Interviewer: The target is an LTD domain-containing protein from Verrucomicrobiota: MRPEQKHGIFSPWQFITILLVLSATGLIMNPDLLTYYAGKPDLLITEFLAENKTQLTDADGDFSDWIEIYNASEKTLSLAGWHLTDDFKNFRKWTFPHAQIGPGEFLLVWASGKNRTNWVDDLHTNFKLSTDGEYLALIKPNGRIAAHEYLPKYPKQKPDVSFGLNEEHFQEHRWLSKEPLRDYSFFGSPTPQSHNKGGSVTHKGLKQGNTAE

The starting minibinder is: MKVELTEKEKQLLREGADELTVDMGKAGDVSVSLTFNRKEGTFQVTLSKEPSEDTMIEILKNVKYIIFQILYVL

Predicted complex (target, then binder):
Amino acid sequence: MRPEQKHGIFSPWQFITILLVLSATGLIMNPDLLTYYAGKPDLLITEFLAENKTQLTDADGDFSDWIEIYNASEKTLSLAGWHLTDDFKNFRKWTFPHAQIGPGEFLLVWASGKNRTNWVDDLHTNFKLSTDGEYLALIKPNGRIAAHEYLPKYPKQKPDVSFGLNEEHFQEHRWLSKEPLRDYSFFGSPTPQSHNKGGSVTHKGLKQGNTAE
Amino acid sequence: MKVELTEKEKQLLREGADELTVDMGKAGDVSVSLTFNRKEGTFQVTLSKEPSEDTMIEILKNVKYIIFQILYVL
């Protein structure tokens, strides 16, 4: 067993076919509902840093964990009512305030436990990220459907090394994609800021294909 | 509904069991089970009756979580 696969979400997916069948005493599951639940997300968690020793600091000067959200759609989206969670049993753990994210833009959220929702450039969740790995998801406003999730948990993390979705999958990521376990990488030079006028660098790992513009 | 594989279920998977059936419990009044077949590489979901749309969303959420736990152990 390869170490990367031990730390990844899945390893043998290319040989697994999911068949949804009801018993003779039940009902056949409707494939249309499966497609409805698995629809392509517009918003993604493209990168996070679970152990920040020396990278960017938050406004308080703390080396806080962080999560980066990306808008893969062609339109500006409101984040109001969307959720972030590290707990599969609590999809409404932390709720975004009124905020917008333009097409192809990134938004940084500090996963510090400080729980701040007043300013879009100083968002803090009410939870931190486990370095041993845990569930992590971006949840739609209905509080029931994950737009993007790291299943069953993201792998054990390393100091100052981020983890996230490879940029070639920003437009093709799906709930049951053919090879979801190979869609992710560790990034040795995380740069959490995407931004603004002047051509700021977003993420070194995420910009290798130069598709985040 | 069930959200975590038991250690017994994980051990069966590590030992190479040809088939694992997981009792997922109930979503509302709908009983749910999930069967993994190693030789065929398939997952089957068995429901006791037709669920409402809201119940189906809950079922799919928990089934997906268990499927990925199974794959993680493999």

Designer: Every structure and outcome here comes from a computational prediction, with nothing measured in a lab.

Interviewer: What happens with F43Y and L47I in the binder's third strand, plus K61M in its second helix?

Designer: The combination is predicted to be severely damaging. In the parent, Phe43 pairs its backbone with target Thr17 and Leu19, Leu47 touches target Leu22, and Lys61 lies against target Phe88 and Phe91. The mutant cannot be placed reliably on the target, and no single mutation can be blamed.

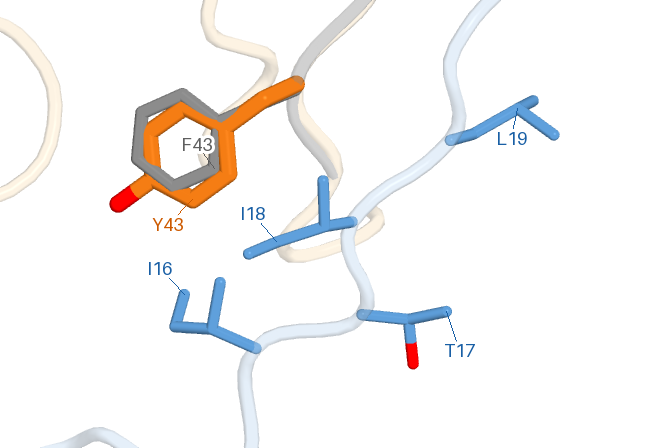
F43Y near target Ile16, Thr17, Ile18 and Leu19, with the old side chain gray, the new one orange and target residues blue. In every panel, a dashed line is a polar contact in that particular model; only those that persist from model to model count as bonds in the text.

Interviewer: What about G41Y in that strand, with K64W in that helix?

Designer: This pair is also predicted to be very damaging. The parent's Gly41 makes a backbone hydrogen bond with target Thr17, while its Lys64 forms a salt bridge with target Glu149 and touches Leu151 and Trp175. Tryptophan cannot supply that charge, but the mutant's placement is too uncertain to establish a cause.

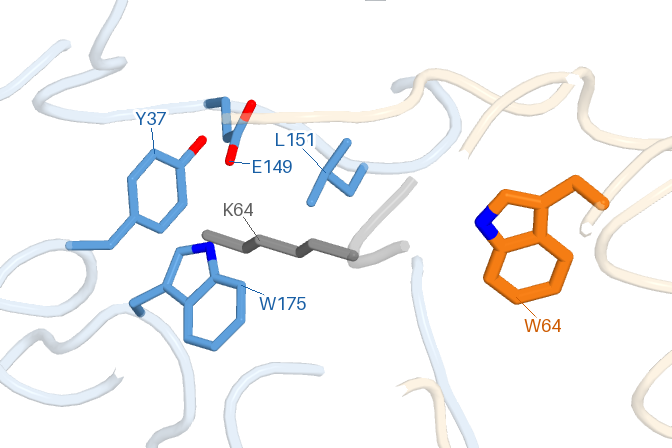
K64W beside target Tyr37, Glu149, Leu151 and Trp175.

Interviewer: And I59R with F68N, both in the second helix?

Designer: They are predicted to be strongly damaging, leaving no dependable binding arrangement. Binder Ile59 has no consistent target contact, whereas Phe68 rests against target Leu151 and Leu176. A small, polar asparagine plausibly suits those leucines poorly, though the arginine may contribute.

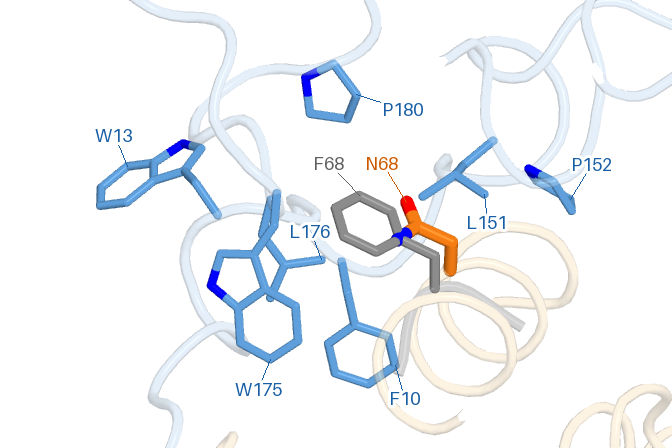
F68N among target Leu151, Pro152, Trp175 and Leu176.

Interviewer: Suppose T42N in the third strand accompanies K64T and F68L?

Designer: That mutant is predicted to be highly damaging. Binder Thr42 only grazes target Thr17, so I suspect the loss of the charge at 64 or the ring at 68. There is no trustworthy complex to check that against.

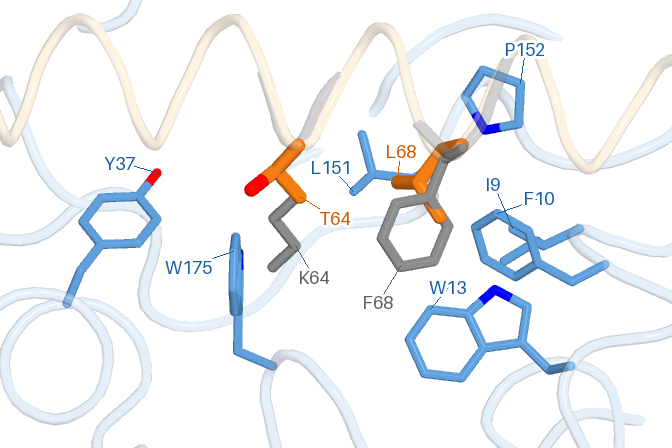
F68L and K64T near target Tyr37, Leu151, Pro152 and Trp175.

Interviewer: How do V3D in a loop, T46V in the third strand and L71F in the second helix fare?

Designer: They are predicted to be tolerated, with no real gain, so the parent stays. Binder Asp3 keeps valine's contact with target Phe88 and forms a salt bridge with Lys89. Meanwhile the binder shifts: position 46 loses target Ser23, and position 71 keeps target Ile16 but loses Phe10 and Trp13. Gains and losses may cancel.

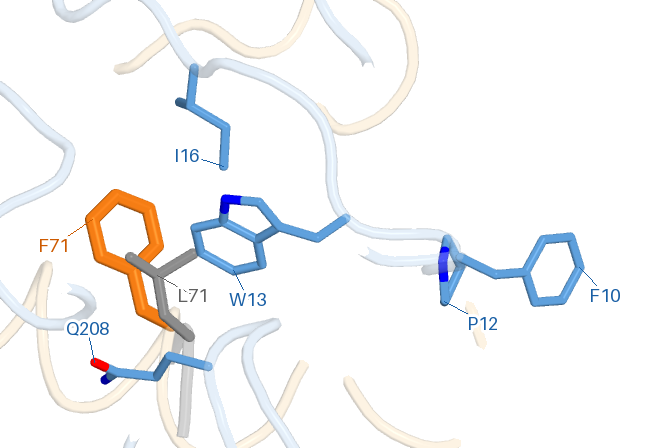
L71F beside target Phe10, Pro12, Trp13 and Ile16.

Interviewer: What of the helix neighbors K61R and N62E?

Designer: Together they are predicted to be severely damaging. Both original residues touch target Phe88, and the mutant has no credible placement. A negative charge at 62 might be unwelcome against that aromatic ring, but this pair cannot separate the effects.

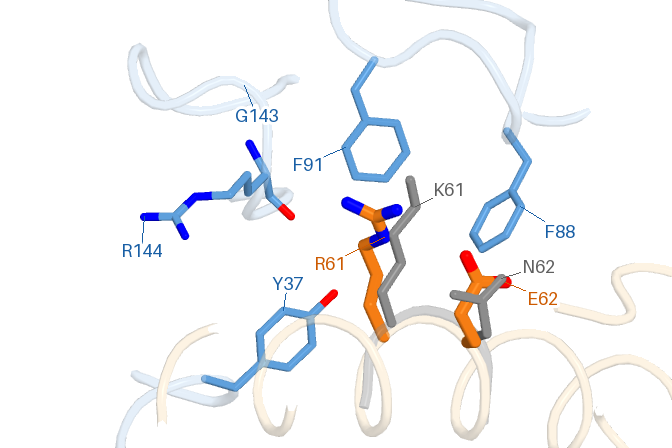
K61R and N62E near target Phe88, Phe91 and Arg144.

Interviewer: And if K61R comes with R14L, in the first helix?

Designer: That version is predicted to be tolerated, about level with the parent, which stays. Binder position 14 has no steady target contact either way. Despite a shift, Arg61 lies against target Phe88 and Phe91 as lysine does. This points toward N62E, alone or in combination, as the previous mutant's problem.

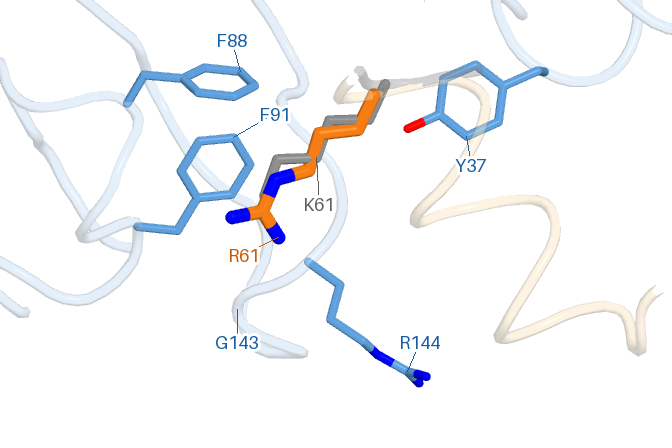
K61R beside target Tyr37, Phe88 and Phe91.

Interviewer: What do F68I and Y72F do, toward the end of the second helix?

Designer: They are predicted to be very damaging. The parent's Tyr72 touches target Pro152 and Lys153, next to the leucines under binder Phe68. One mutation removes a hydroxyl, and the other trades a ring for a branched side chain less suited to helices. Without a reliable complex, either could matter.

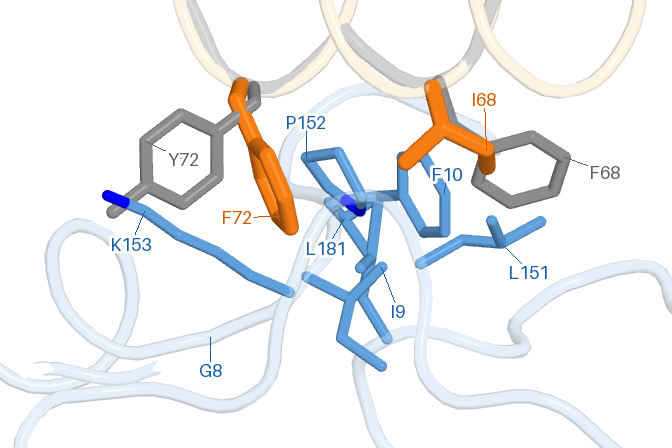
Y72F and F68I near target Leu151, Pro152 and Lys153.

Interviewer: How about I57A, F68L and Y72R along that helix?

Designer: This set is predicted to be heavily damaging too, and its placement is unresolved. Alanine shortens the side chain that reaches target Ile145, and both rings around target Leu151 and Pro152 disappear. Lost nonpolar coverage is a reasonable guess.

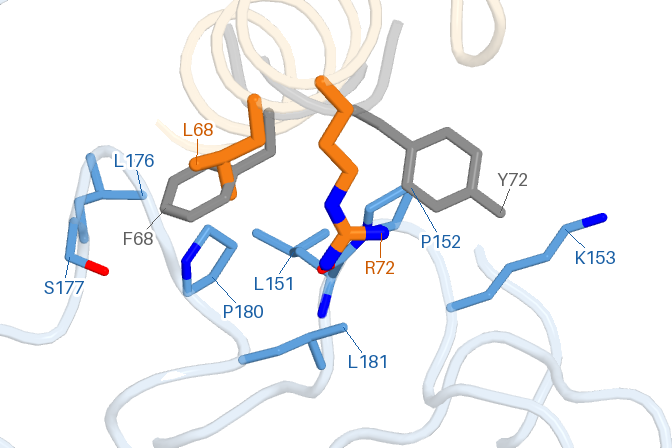
Y72R and F68L near target Leu151, Pro152, Lys153 and Leu176.

Interviewer: What happens with G41Y, N62Y and F68H?

Designer: The trio is predicted to be advantageous and becomes the parent. Binder Tyr62 keeps the contact with target Phe88, now offering a ring. His68 still meets target Leu151 and Leu176, perhaps because it is flat and aromatic, unlike the earlier replacements there. The binder shifts, and its positions 41 and 45 lose their backbone bonds to target Thr17 and Val21, so that pairing appears dispensable. The credit belongs to the set.

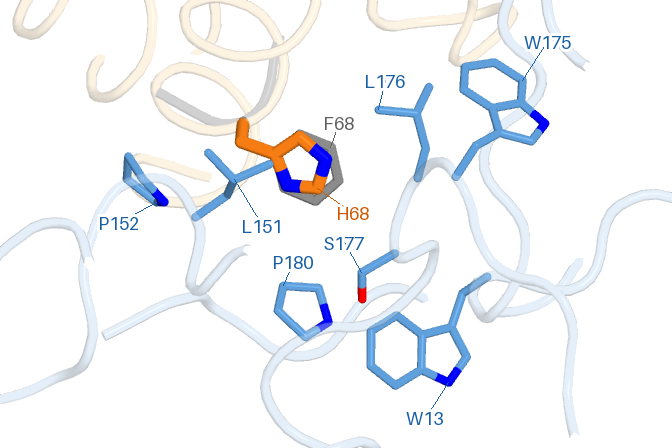
F68H among target Leu151, Pro152, Trp175 and Leu176.

Interviewer: From this parent, what about F43W in the third strand and D54E in the second helix?

Designer: They are predicted to be tolerated, changing little, and are not kept. Binder position 43 loses its faint contacts with target Ile18, Leu19 and Leu20. Glu54 touches target Arg144 without aspartate's salt bridge. A shift brings binder Ile67 against target Leu176, possibly compensating.

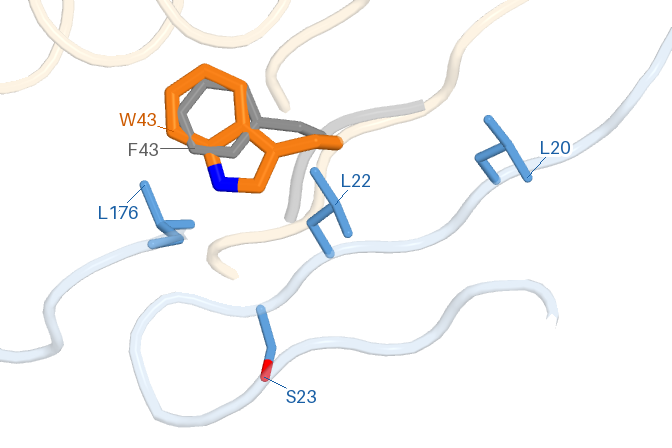
F43W with target Leu20, Leu22, Ser23 and Leu176.

Interviewer: And Q44E in the third strand with L71P?

Designer: This pair is predicted to be strongly advantageous, and both carry forward. Binder position 44 loses a glancing contact with target Leu19. Where Leu71 only brushes target Ser177, Pro71 sits against target Pro180. In the shifted complex, binder Tyr72 also reaches Pro180, and binder Phe43 meets target Leu176. Proline usually disrupts helices, but this close to the end it may reshape the tip usefully, although its effect is not isolated.

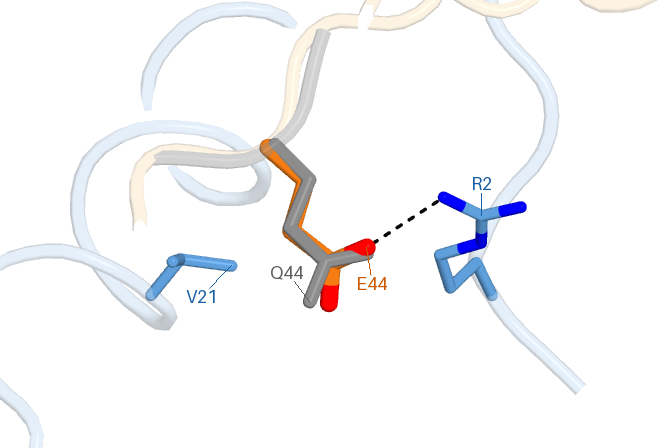
Q44E with target Arg2 and Val21.

Interviewer: What follows from V3S, S31P in the second strand, and K64W?

Designer: They are predicted to be advantageous, giving a new parent. Binder Ser3 still touches target Phe88, and position 31 has no steady contact before or after. Trp64 gives up the salt bridge to target Glu149 but keeps Tyr36, Leu151 and Trp175 and adds Tyr37, a largely aromatic patch that plausibly suits a broad ring. With a shift, binder Tyr65 gains target Tyr135. Notice that G41Y and K64W, very damaging together in the starting design, now coexist, so the surrounding sequence seems to matter.

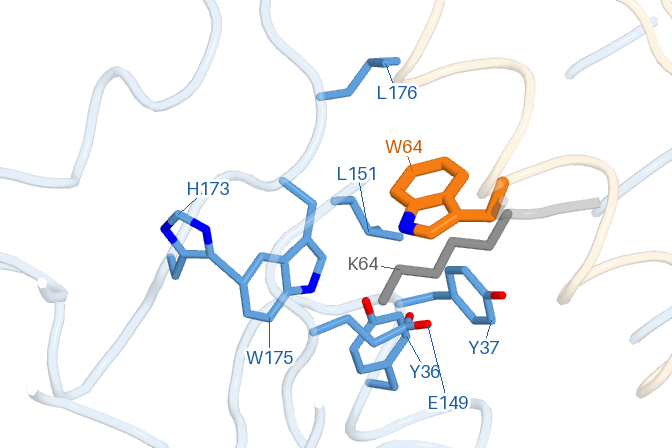
K64W among target Tyr36, Tyr37, Glu149, Leu151 and Trp175.

Interviewer: How do E53R, L60E and Y62W fare, all in the second helix?

Designer: They are predicted to be severely damaging. Binder position 53 trades a hydrogen bond to target Asn30 for a salt bridge with Asp32, and Trp62 reaches target Lys89 as well as Phe88. However, Glu60 puts a charge against target Leu33 and loses Tyr37. As the binder moves, its Ser3, Ile57 and Trp64 lose target Phe88, Ile145 and Tyr36, respectively. The lost packing probably outweighs the additions.

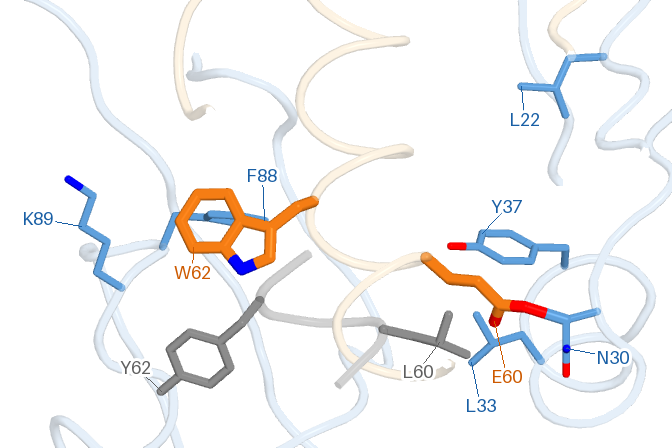
L60E and Y62W near target Asn30, Leu33, Tyr37, Phe88 and Lys89.

Interviewer: And E44L, E53K and L60M?

Designer: That mutant is predicted to be highly damaging, with no convincing placement. Binder Glu44 has no regular target partner. Lys53 reverses the charge beside target Asn30, and Met60 puts a more flexible chain where leucine meets target Leu33 and Tyr37. Both this mutant and the previous one make 53 positive and replace Leu60, so either change could be responsible.

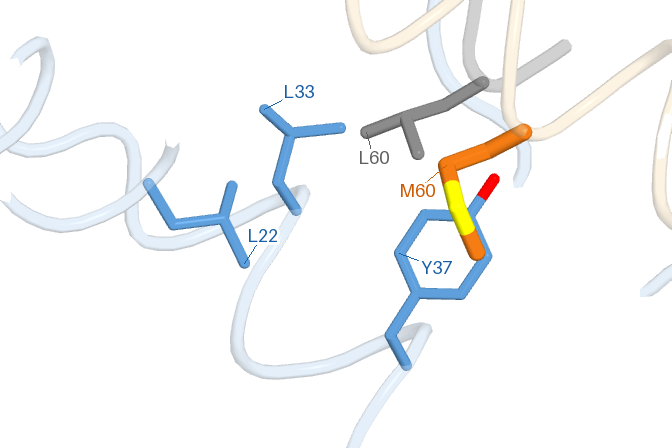
L60M beside target Leu22, Leu33 and Tyr37.

Interviewer: Which design is best overall?

Designer: The one carrying V3S, S31P, G41Y, Q44E, N62Y, K64W, F68H and L71P. It is predicted to be far better than the start, with a confidently modelled interface: MKSELTEKEKQLLREGADELTVDMGKAGDVPVSLTFNRKEYTFEVTLSKEPSEDTMIEILKYVWYIIHQIPYVL

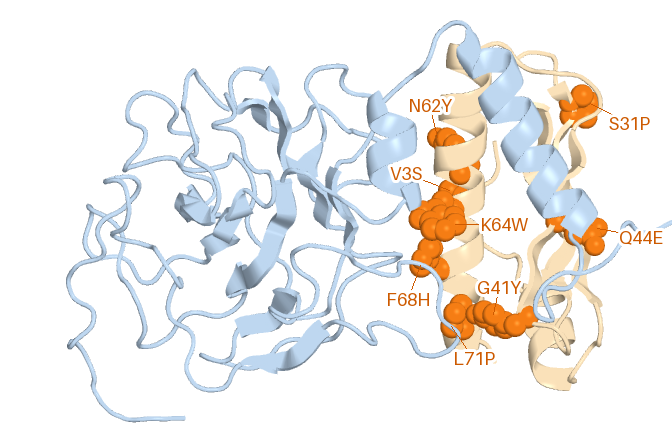
The final complex, with the target pale blue, the binder pale orange and side chains that differ from the start as orange spheres.

Interviewer: What does this target want from a binder?

Designer: The predictions favor an interface carried by the second helix, with a face rich in rings. Binder Trp64 meets target Tyr36, Tyr37, Leu151 and Trp175. Tyr62, Tyr65 and a long, positive side chain at 61 gather around target Phe88. His68 touches target Leu151 and hydrogen bonds to the backbone of Trp175, while binder Pro71 and Tyr72 cover target Pro180.

Earlier in the helix, they favor nonpolar Ile57 and Leu60 against target Ile145 and Leu33, and acidic Glu53 and Asp54 facing target Asn30 and Arg144.

They argue against nonaromatic residues at 68, glutamate at 62, and a positive charge at 53 combined with replacing Leu60. Because the mutations come in groups, each preference is an inference that may depend on the rest of the binder.